Probing a nanobody against a HigB-family toxin, one mutant at a time

The target is a type II toxin-antitoxin system HigB family toxin from Bacteria, with this sequence: MHIISRKKLLEAAREHGGIDAPLDSWYRTAKSAQWKNLQEVRQTYSYADGVPVGERVFTVFNISGNSFRLVTEIYYDDQTILIRHVLTHAEYDKGGWKK
The starting binder is a nanobody, numbered sequentially along the chain shown: QVQLVESGGGLVQPGGSLRLSCAASRSSSIYLVSGWYRQAPGKERESVASHYLEGDTYYADSVKGRFTISRDNAKNTVYLQMNSLKPEDTAVYYCTTRVLGSGERSWGQGTQVTVSS

Predicted starting complex, target first:
Amino acid sequence: MHIISRKKLLEAAREHGGIDAPLDSWYRTAKSAQWKNLQEVRQTYSYADGVPVGERVFTVFNISGNSFRLVTEIYYDDQTILIRHVLTHAEYDKGGWKK
Amino acid sequence: QVQLVESGGGLVQPGGSLRLSCAASRSSSIYLVSGWYRQAPGKERESVASHYLEGDTYYADSVKGRFTISRDNAKNTVYLQMNSLKPEDTAVYYCTTRVLGSGERSWGQGTQVTVSS
């Protein structure tokens, strides 16, 4: 799928330390994937979560076990993944990213 | 709401060329993807070509090497250069875009392309 953007993943890896390898692994997997829906995403990332916020649905991945959340928007019809946030578990639970 | 205005369709002989244009109404919007779909009579609408925000492109296998998508950011316009046209390329061509932020997809009214001798 088309990932927009790898730059956001690299910036997060510089900010949070120690997540460069797990983010790169996610990037390679997602870039080579052709997921058609959340069910297909969950065949690879069984804990991926579809989070509705208003009329939008975000797809959230666990990174480095439960330590970080990768918040994305997936447009399956465009085969495109938009990187929204890379958050610590604490930042994610505060919910500021939903606004 | 983004308004899309298509132009450049018409009748052309096999092996000919056309250039489609799609002008978007909002110059301040950032477009995640812009592209062209086509629909032939009795068939489902299919993706033809796409131009992504970071410069990546997609082409359907049936048009690869013959069609080129490009974008002029200053004019807020996406182009489809169609070369070596075949009768199988006959369809209504729809411009489409997805706005970054809202994520809403917009469609043009369509422009007819007819490839016939």
Every claim about binding here, like every structure, comes from a structure prediction model and not from a laboratory experiment.

Is the interaction with the target likely to be reinforced by Tyr52 to Gln together with Asp56 to Gln? Both positions are in CDR2, the nanobody's second binding loop. Tyr52 rests against the target's His2, and its side chain hydrogen-bonds to the backbone of the target's Asp78. Asp56 only grazes His2.

Result: No, likely undermined. The model finds no reliable placement for this mutant, so there are no new contacts to read. One plausible factor is that Gln lacks the aromatic ring Tyr52 lays on His2. The starting design remains the working design.

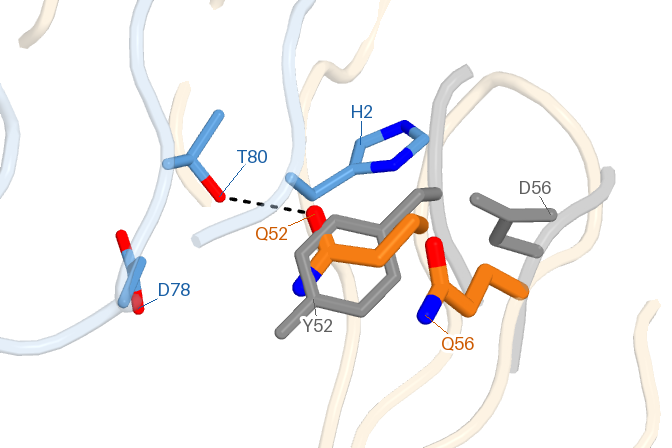
Tyr52 to Gln and Asp56 to Gln near the target's His2, Asp78 and Thr80, with the old side chains in gray, the new ones in orange and the target's residues in blue. Dashes in these pictures mark polar contacts in a single prediction; the text goes by what most predictions agree on, which may be fewer bonds.

Does the mutant with Arg98 to Leu and Gly103 to Asp bind the target less well than the working design? Both residues are in CDR3, the third loop. Arg98 lies against the target's Tyr75 and forms salt bridges with its Asp77 and Asp78. Gly103 brushes Arg56 and Tyr75.

Result: Yes, far less well, by prediction. Again the model offers no pose to trust. Leu carries no charge, so it cannot replace the salt bridges to the two aspartates, which probably hurts. The share due to Asp103 is unknown. The working design is unchanged.

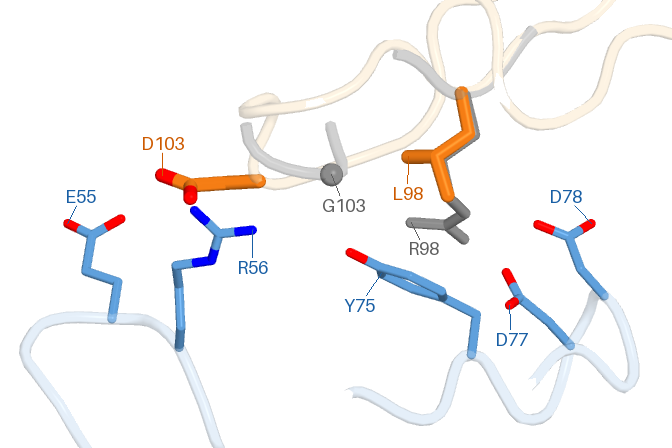
Arg98 to Leu and Gly103 to Asp, laid onto the earlier design's pose, with the target's Glu55, Arg56, Tyr75, Asp77 and Asp78.

Is the mutant with Tyr52 to Arg, Ser102 to Leu and Gly103 to Leu an improvement over the working design for binding the target? Tyr52 still has its packing on His2 and its hydrogen bond to the backbone of Asp78. In CDR3, Ser102 and Gly103 make only glancing contact, Ser102 with the target's Arg56 and Gly103 with Arg56 and Tyr75.

Result: No, it's predicted to be a big step backward. No dependable interface emerges. Arg52 gives up the aromatic ring, which may matter, but three replacements arrive together and nothing separates them. The mutant is dropped.

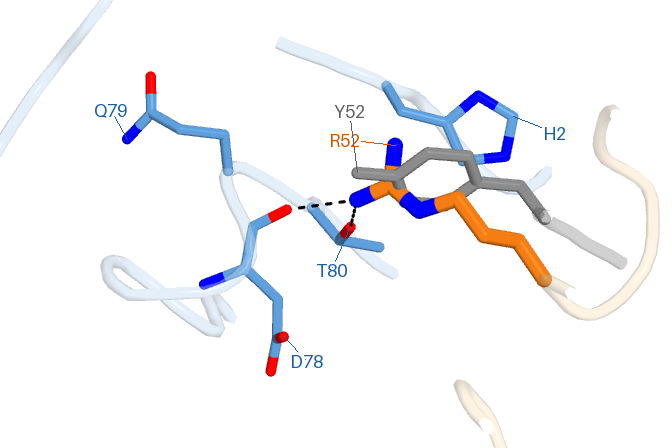
Tyr52 to Arg beside the target's His2, Asp78, Gln79 and Thr80.

Is binding to the target diminished in the mutant with Ile30 to Thr, Glu54 to Asp and Arg98 to His? Ile30, in CDR1, has no lasting contact with the target. Glu54, in CDR2, packs against the target's Ile4 and Ser5. Arg98 holds Tyr75 and the Asp77 and Asp78 pair.

Result: No; it is predicted to be enhanced. Asp54 now hydrogen-bonds to His2 and keeps its packing on Ile4. His98 stays against Tyr75, packs on Asp78 and hydrogen-bonds to it, though the salt bridges are gone. Nearby, Leu100 gains packing on Tyr75, and the backbone hydrogen bond of Gly101 moves from Arg56 to Tyr75. Leu32 loses Ile4, and Tyr52 loses its hydrogen bond to Asp78's backbone. With gains and losses mixed, the contacts don't say which replacement helps. This mutant becomes the working design.

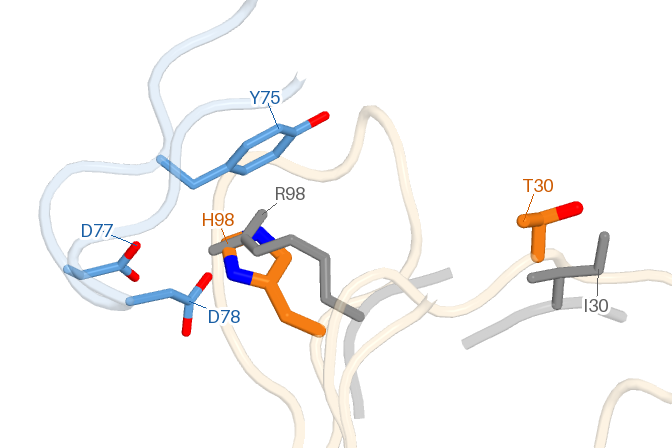
Arg98 to His and Ile30 to Thr, with the target's Tyr75, Asp77 and Asp78.

I'm planning to introduce Leu32 to Phe, Gly101 to Phe and Arg105 to Met. What happens to binding? Leu32, in CDR1, packs on the target's Tyr75 and Thr80. In CDR3, Gly101 offers a backbone hydrogen bond to Tyr75, and Arg105 forms a salt bridge with Asp78.

Result: Binding is predicted to decrease sharply. The pose can't be relied on. Met has no charge with which to answer Asp78, a likely part of the loss, while the two bulky Phe residues may add to it. The working design stays as it was.

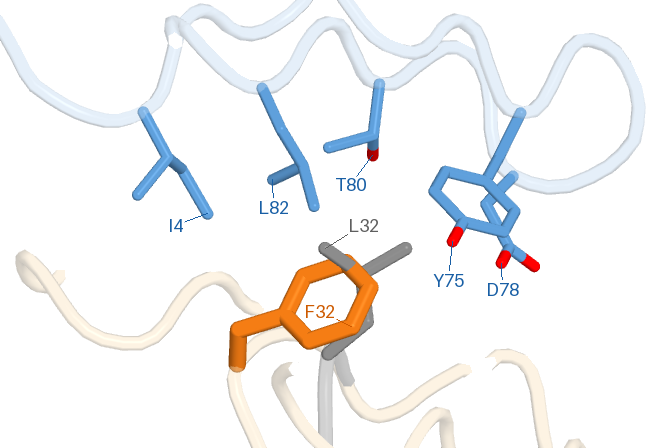
Leu32 to Phe near the target's Ile4, Tyr75, Asp78, Thr80 and Leu82.

Is the interaction with the target likely to be reinforced by Leu32 to Tyr together with Arg105 to Pro? These are the same two positions, with Leu32 on Tyr75 and Thr80 and Arg105 paired with Asp78.

Result: No, likely badly undermined. The model is too unsure of the complex to show what Tyr32 or Pro105 does. Pro is uncharged, so the salt bridge to Asp78 cannot form, and that is a reasonable suspect. Tyr32 can't be judged separately. Nothing is carried forward.

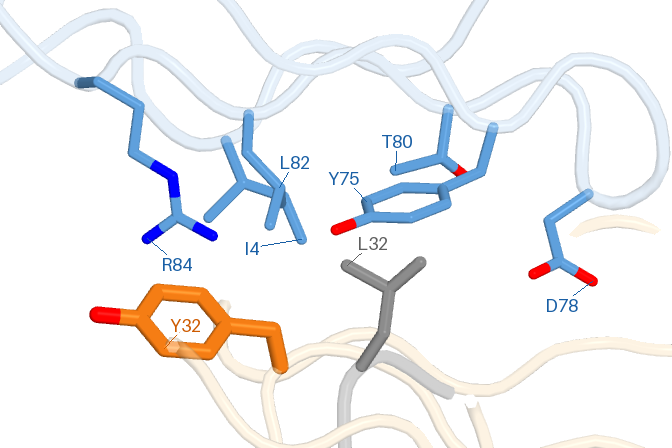
Leu32 to Tyr, with the target's Ile4, Tyr75, Asp78, Thr80, Leu82 and Arg84.

Does the mutant with Val33 to Asp, Tyr52 to His and Gly101 to Ser bind the target less well than the working design? Val33, in CDR1, packs against the target's Asp78. Tyr52 sits on His2, and Gly101 supplies its backbone hydrogen bond to Tyr75.

Result: Yes, far less well, the model predicts. It gives no credible arrangement for the three new residues. Asp33 would bring a negative charge to a spot where the target already has one, so repulsion is a fair guess. The working design holds.

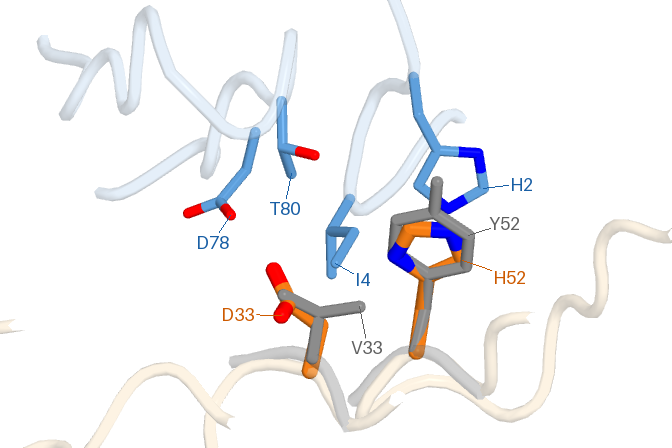
Tyr52 to His and Val33 to Asp, laid onto the earlier design's pose, with the target's His2, Ile4, Asp78 and Thr80.

Is the mutant with Leu100 to Val and Gly103 to Arg an improvement over the working design for binding the target? Both changes are in CDR3. Leu100 packs on the target's Tyr75 and Leu82, while Gly103 just grazes Asp77.

Result: Yes, a predicted improvement. Val100 keeps Leu82 but lets go of Tyr75. Arg103 reaches the target with a hydrogen bond to the backbone of Glu55, and Leu53 in CDR2 now packs on Ile4. The new hydrogen bond is a likely contributor, since Gly has no side chain to make one, but the pair was not split. Both replacements are kept in the new working design.

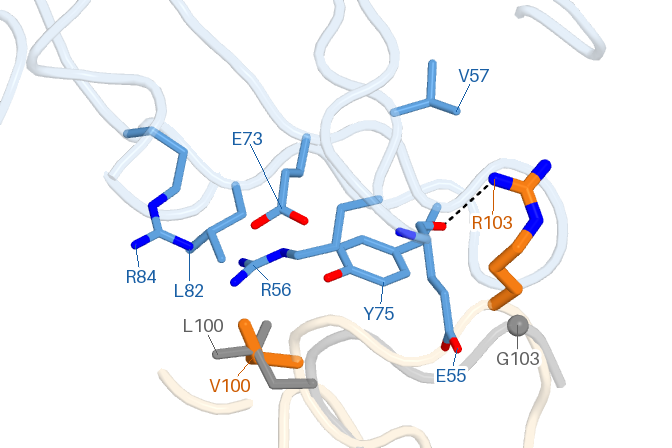
Leu100 to Val and Gly103 to Arg, with the target's Glu55, Arg56, Val57, Glu73, Tyr75, Leu82 and Arg84.

Is binding to the target diminished in the mutant with Tyr58 to Lys, His98 to Arg and Ser102 to Ala? Tyr58, in CDR2, has no steady partner on the target. His98 packs on Tyr75 and Asp78 and hydrogen-bonds to Asp78. Ser102 touches Tyr75 lightly.

Result: No; it is predicted to be enhanced. Arg98 keeps the packing on both residues and forms a salt bridge with Asp78. Lys58 grazes His2, and Ala102 touches Tyr75 as lightly as Ser did. The restored positive charge facing Asp78 is the clearest candidate for the gain, though not an isolated one. All three replacements enter the working design.

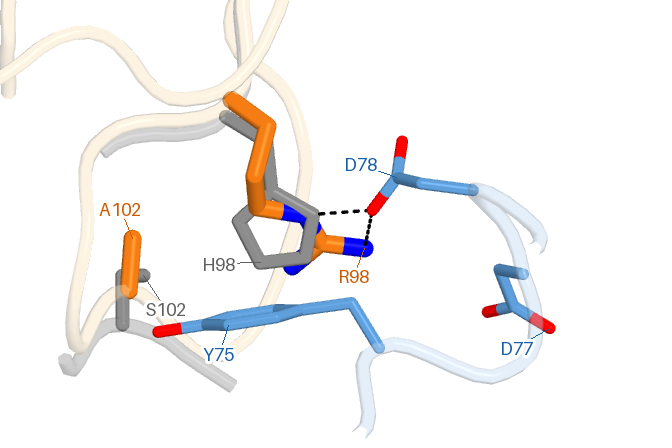
His98 to Arg and Ser102 to Ala, with the target's Tyr75, Asp77 and Asp78.

I'm planning to introduce Asp54 to Ser, Arg98 to Asn and Arg105 to Ala. What happens to binding? Asp54 hydrogen-bonds to His2 and packs on Ile4. Arg98 and Arg105 both form salt bridges with the target's Asp78, and Arg98 also packs on Tyr75.

Result: Binding is predicted to drop steeply. The modelled complex is no longer trustworthy. Asn and Ala are both neutral, so Asp78 loses its two positive partners at once, which probably weighs heavily. The working design is kept.

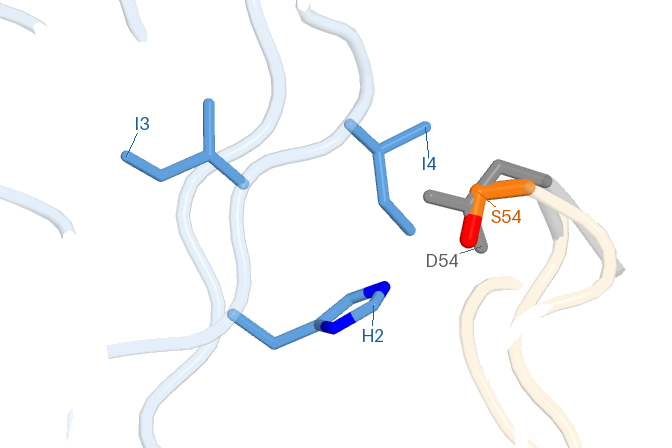
Asp54 to Ser, laid onto the earlier design's pose, with the target's His2, Ile3 and Ile4.

Is the interaction with the target likely to be reinforced by Ser28 to Asp, Thr30 to Ile and Tyr52 to Phe? Ser28 and Thr30, in CDR1, make no steady contact. Tyr52 packs on the target's His2 and Ile4.

Result: No, likely left about as is. Phe52 keeps both of Tyr's packing partners, and the two CDR1 residues still touch nothing steadily. Phe is Tyr without the hydroxyl, so that group seems to add little here. With no gain, the mutant is set aside.

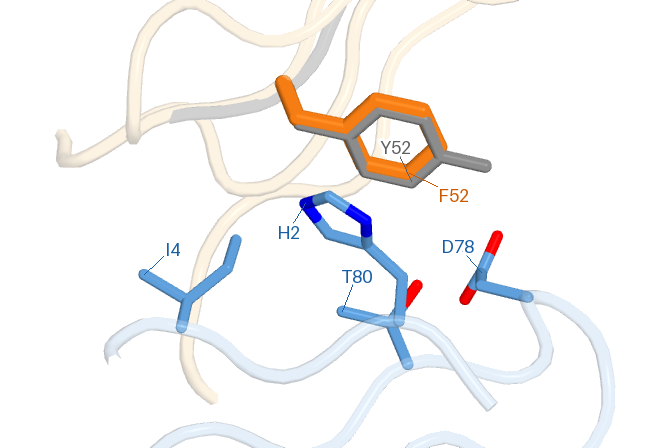
Tyr52 to Phe, with the target's His2, Ile4, Asp78 and Thr80.

Does the mutant with Tyr52 to Phe, Leu53 to Asn and Asp56 to Phe bind the target less well than the working design? All three are in CDR2. Tyr52 covers His2 and Ile4, Leu53 packs on Ile4, and Asp56 packs on His2.

Result: Yes, less well, by prediction. Phe52 keeps its partners and adds Thr80, and Phe56 still packs on His2. Asn53, however, only skims Ile4. A polar side chain suits a greasy neighbor poorly, so Asn53 is a likely weak point, though Phe56 isn't cleared. The working design stands.

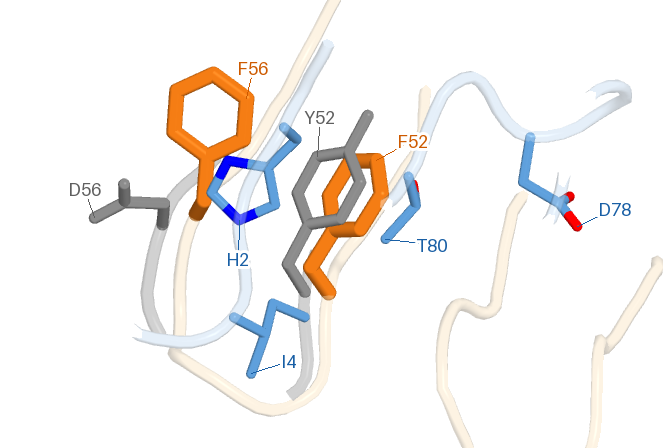
Tyr52 to Phe and Asp56 to Phe, with the target's His2, Ile4, Asp78 and Thr80.

Is the mutant with Arg98 to Lys and Gly101 to Thr an improvement over the working design for binding the target? Arg98 packs on Tyr75 and Asp78 and has its salt bridge with Asp78. The backbone of Gly101 hydrogen-bonds to Tyr75.

Result: No, it's a large step backward in the prediction. Lys98 preserves the salt bridge but no longer packs on Tyr75. Thr101 has no steady contact, although the backbone of Val100 picks up a hydrogen bond to Tyr75. Leu32 loses Leu82, and Val33 loses Asp78. Charge alone apparently isn't enough, but the two replacements can't be told apart. Neither is adopted.

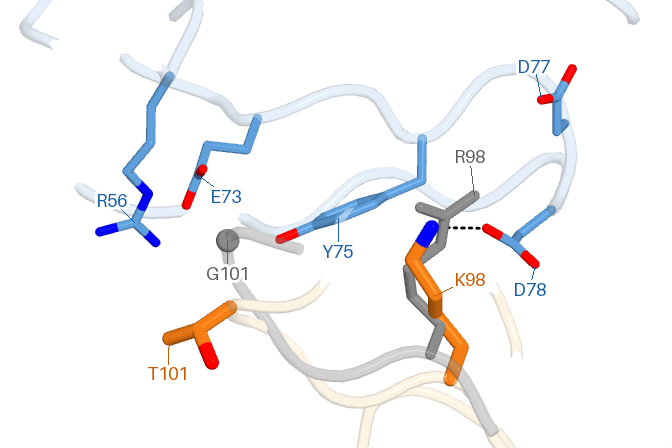
Arg98 to Lys and Gly101 to Thr, with the target's Arg56, Glu73, Tyr75, Asp77 and Asp78.

Is binding to the target diminished in the mutant with Ser28 to Asp, Asp56 to Gly and Lys58 to Asn? Ser28 touches nothing steadily, Asp56 packs on His2, and Lys58 grazes the same histidine.

Result: No, it is predicted to be essentially undiminished. Gly56 merely brushes His2 and Asn58 has no steady contact. Asp54 adds packing on His2, while Tyr52 loses Ile4. These positions appear to tolerate change, perhaps because Asp54 and Tyr52 still cover His2. As there is no gain, the working design remains.

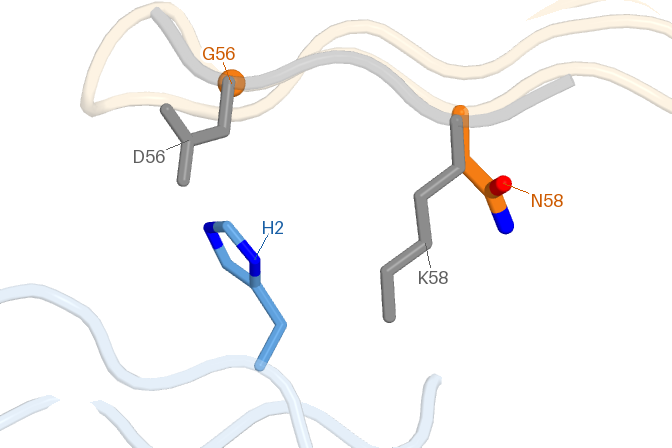
Asp56 to Gly and Lys58 to Asn beside the target's His2.

I'm planning to introduce Asp56 to Glu and Arg105 to Asp. What happens to binding? Asp56 packs on His2, and Arg105 has its salt bridge with the target's Asp78.

Result: Binding is predicted to decrease. Glu56 still packs on His2, but Asp105 puts a negative charge close to the negative Asp78. Repulsion in place of attraction is the likely reason. The mutant is not carried forward.

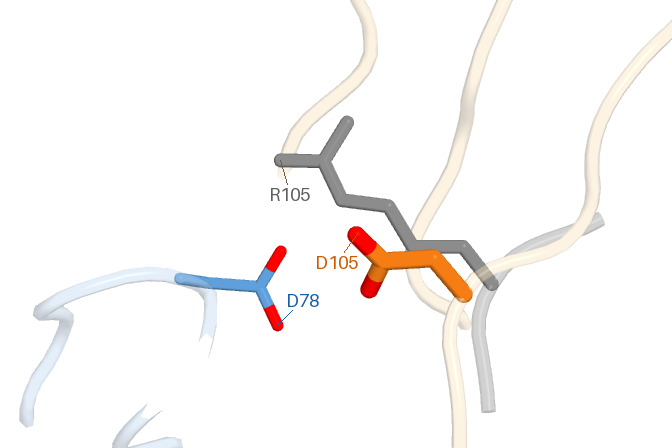
Arg105 to Asp facing the target's Asp78.

Is the interaction with the target likely to be reinforced by Leu53 to Val, Asp54 to Glu and Ala102 to Tyr? Leu53 packs on Ile4, Asp54 hydrogen-bonds to His2 and packs on Ile4, and Ala102 lightly touches Tyr75.

Result: No, likely undermined. Yet Val53 still packs on Ile4, Glu54 keeps both of Asp's contacts, and Tyr102 touches Tyr75 no more than Ala did. The contacts don't explain this loss. The working design is retained.

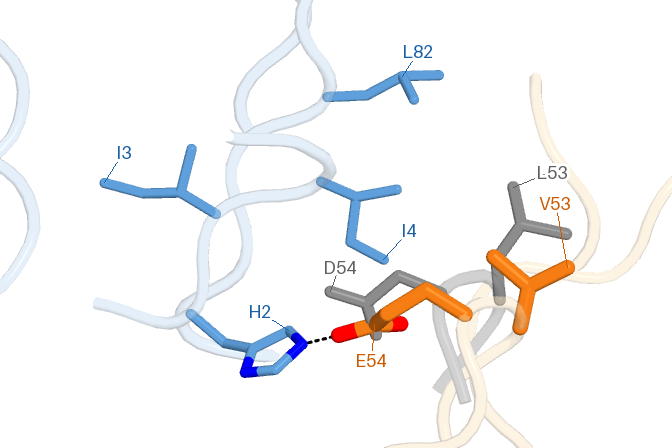
Asp54 to Glu and Leu53 to Val, with the target's His2, Ile3, Ile4 and Leu82.

Does the mutant with Leu32 to Val, Lys58 to Tyr and Arg98 to Asp bind the target less well than the working design? Leu32 now packs on Tyr75, Thr80 and Leu82. Lys58 grazes His2, and Arg98 holds Tyr75 and Asp78.

Result: Yes, far less well, the model predicts. Asp98 sits against Asp78 with the same charge and loses Tyr75. Val32 loses Leu82, Tyr58 finds no steady partner, Tyr52 leaves Ile4 and Val100 leaves Leu82. The charge clash is a strong suspect, but not the only one. The working design is unaltered.

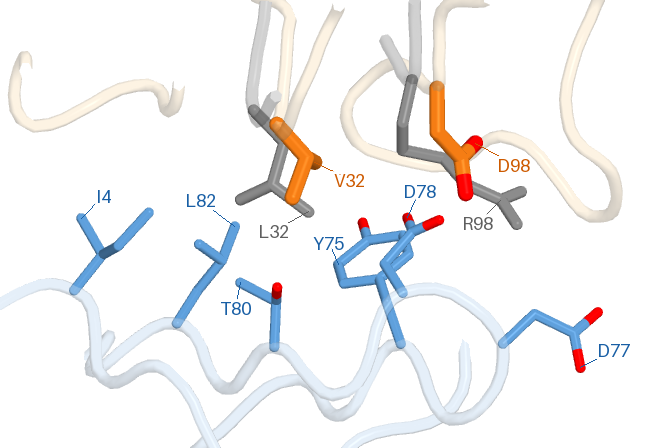
Leu32 to Val and Arg98 to Asp, with the target's Ile4, Tyr75, Asp77, Asp78, Thr80 and Leu82.

Is the mutant with Tyr52 to Leu, Arg98 to Tyr and Arg105 to Lys an improvement over the working design for binding the target? Tyr52 packs on His2 and Ile4, Arg98 on Tyr75 and Asp78, and both arginines form salt bridges with Asp78.

Result: No, it's predicted to be a major step backward. Leu52 keeps His2 but not Ile4. Tyr98 retains the packing on Tyr75 and Asp78 without the salt bridge, while Lys105 keeps its own. The missing charge at 98 probably contributes, alongside the smaller contact at 52. The replacements are discarded.

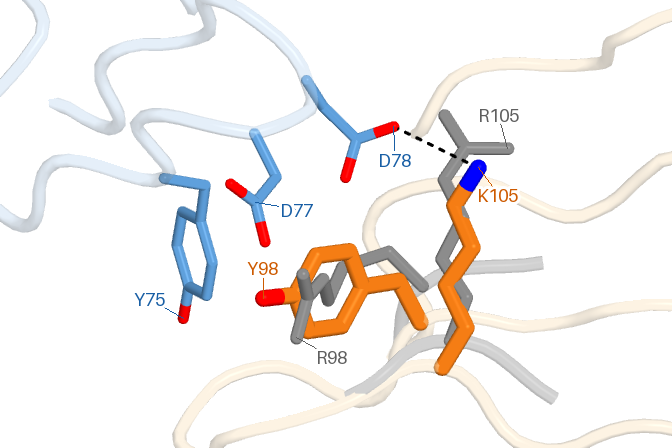
Arg98 to Tyr and Arg105 to Lys, with the target's Tyr75, Asp77 and Asp78.

Is binding to the target diminished in the mutant with Leu32 to Ile, Leu53 to Phe and Asp54 to Ile? Leu32 packs on Tyr75, Thr80 and Leu82, Leu53 on Ile4, and Asp54 hydrogen-bonds to His2 while packing on Ile4.

Result: Yes, greatly diminished in the prediction. Ile32 loses Leu82, Phe53 stays on Ile4, and Ile54 only skims Ser5. Tyr52 also loses Ile4. Ile's side chain cannot hydrogen-bond, so the lost link to His2 is a likely factor. The working design is left untouched.

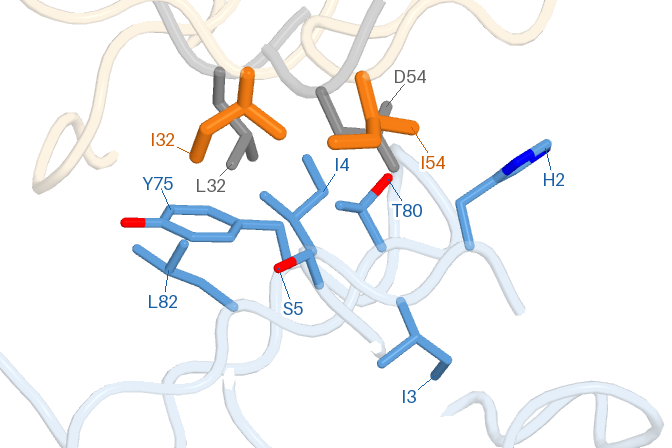
Leu32 to Ile and Asp54 to Ile, with the target's His2, Ile3, Ile4, Ser5, Tyr75, Thr80 and Leu82.

The best design overall is therefore the one that took up Lys58, Arg98 and Ala102, on top of the earlier Thr30, Asp54, Val100 and Arg103. It is predicted to bind far better than the starting nanobody, through an interface the model is confident about: QVQLVESGGGLVQPGGSLRLSCAASRSSSTYLVSGWYRQAPGKERESVASHYLDGDTKYADSVKGRFTISRDNAKNTVYLQMNSLKPEDTAVYYCTTRVVGARERSWGQGTQVTVSS

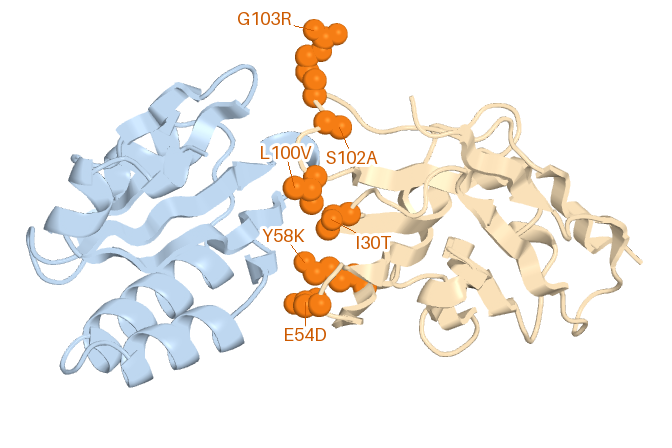
The whole final complex, with the target in pale blue, the binder in pale orange, and the side chains that differ from the start shown as orange spheres.

What does this target want from a binder? Above all, the predictions favor positive charge facing its Asp78. Arg98 and Arg105 supply it, and no replacement of Arg105 helps. At 98, His appears in one improved mutant, but the return to Arg comes with a further gain. Lys keeps the salt bridge at either position, yet only in mutants that fare far worse alongside other changes. Neutral or negative side chains are best avoided at both.

Around His2 and Ile4, the predictions favor an aromatic Tyr or Phe at 52, a greasy Leu at 53 and a short acidic Asp at 54. Leu32 suits the patch formed by Tyr75, Thr80 and Leu82; Phe, Tyr, Val and Ile all appear there only in much weaker mutants, always with other changes. Gly101, whose backbone bonds to Tyr75, is also best left alone on present evidence, with the same caveat. Val100 against Leu82 and Arg103 reaching Glu55's backbone came in together with a gain, so they are worth keeping as a pair.

Positions 28, 30, 56 and 58 look more forgiving, since several changes there leave predicted binding about level. They are the safer places to vary when a design needs other properties adjusted.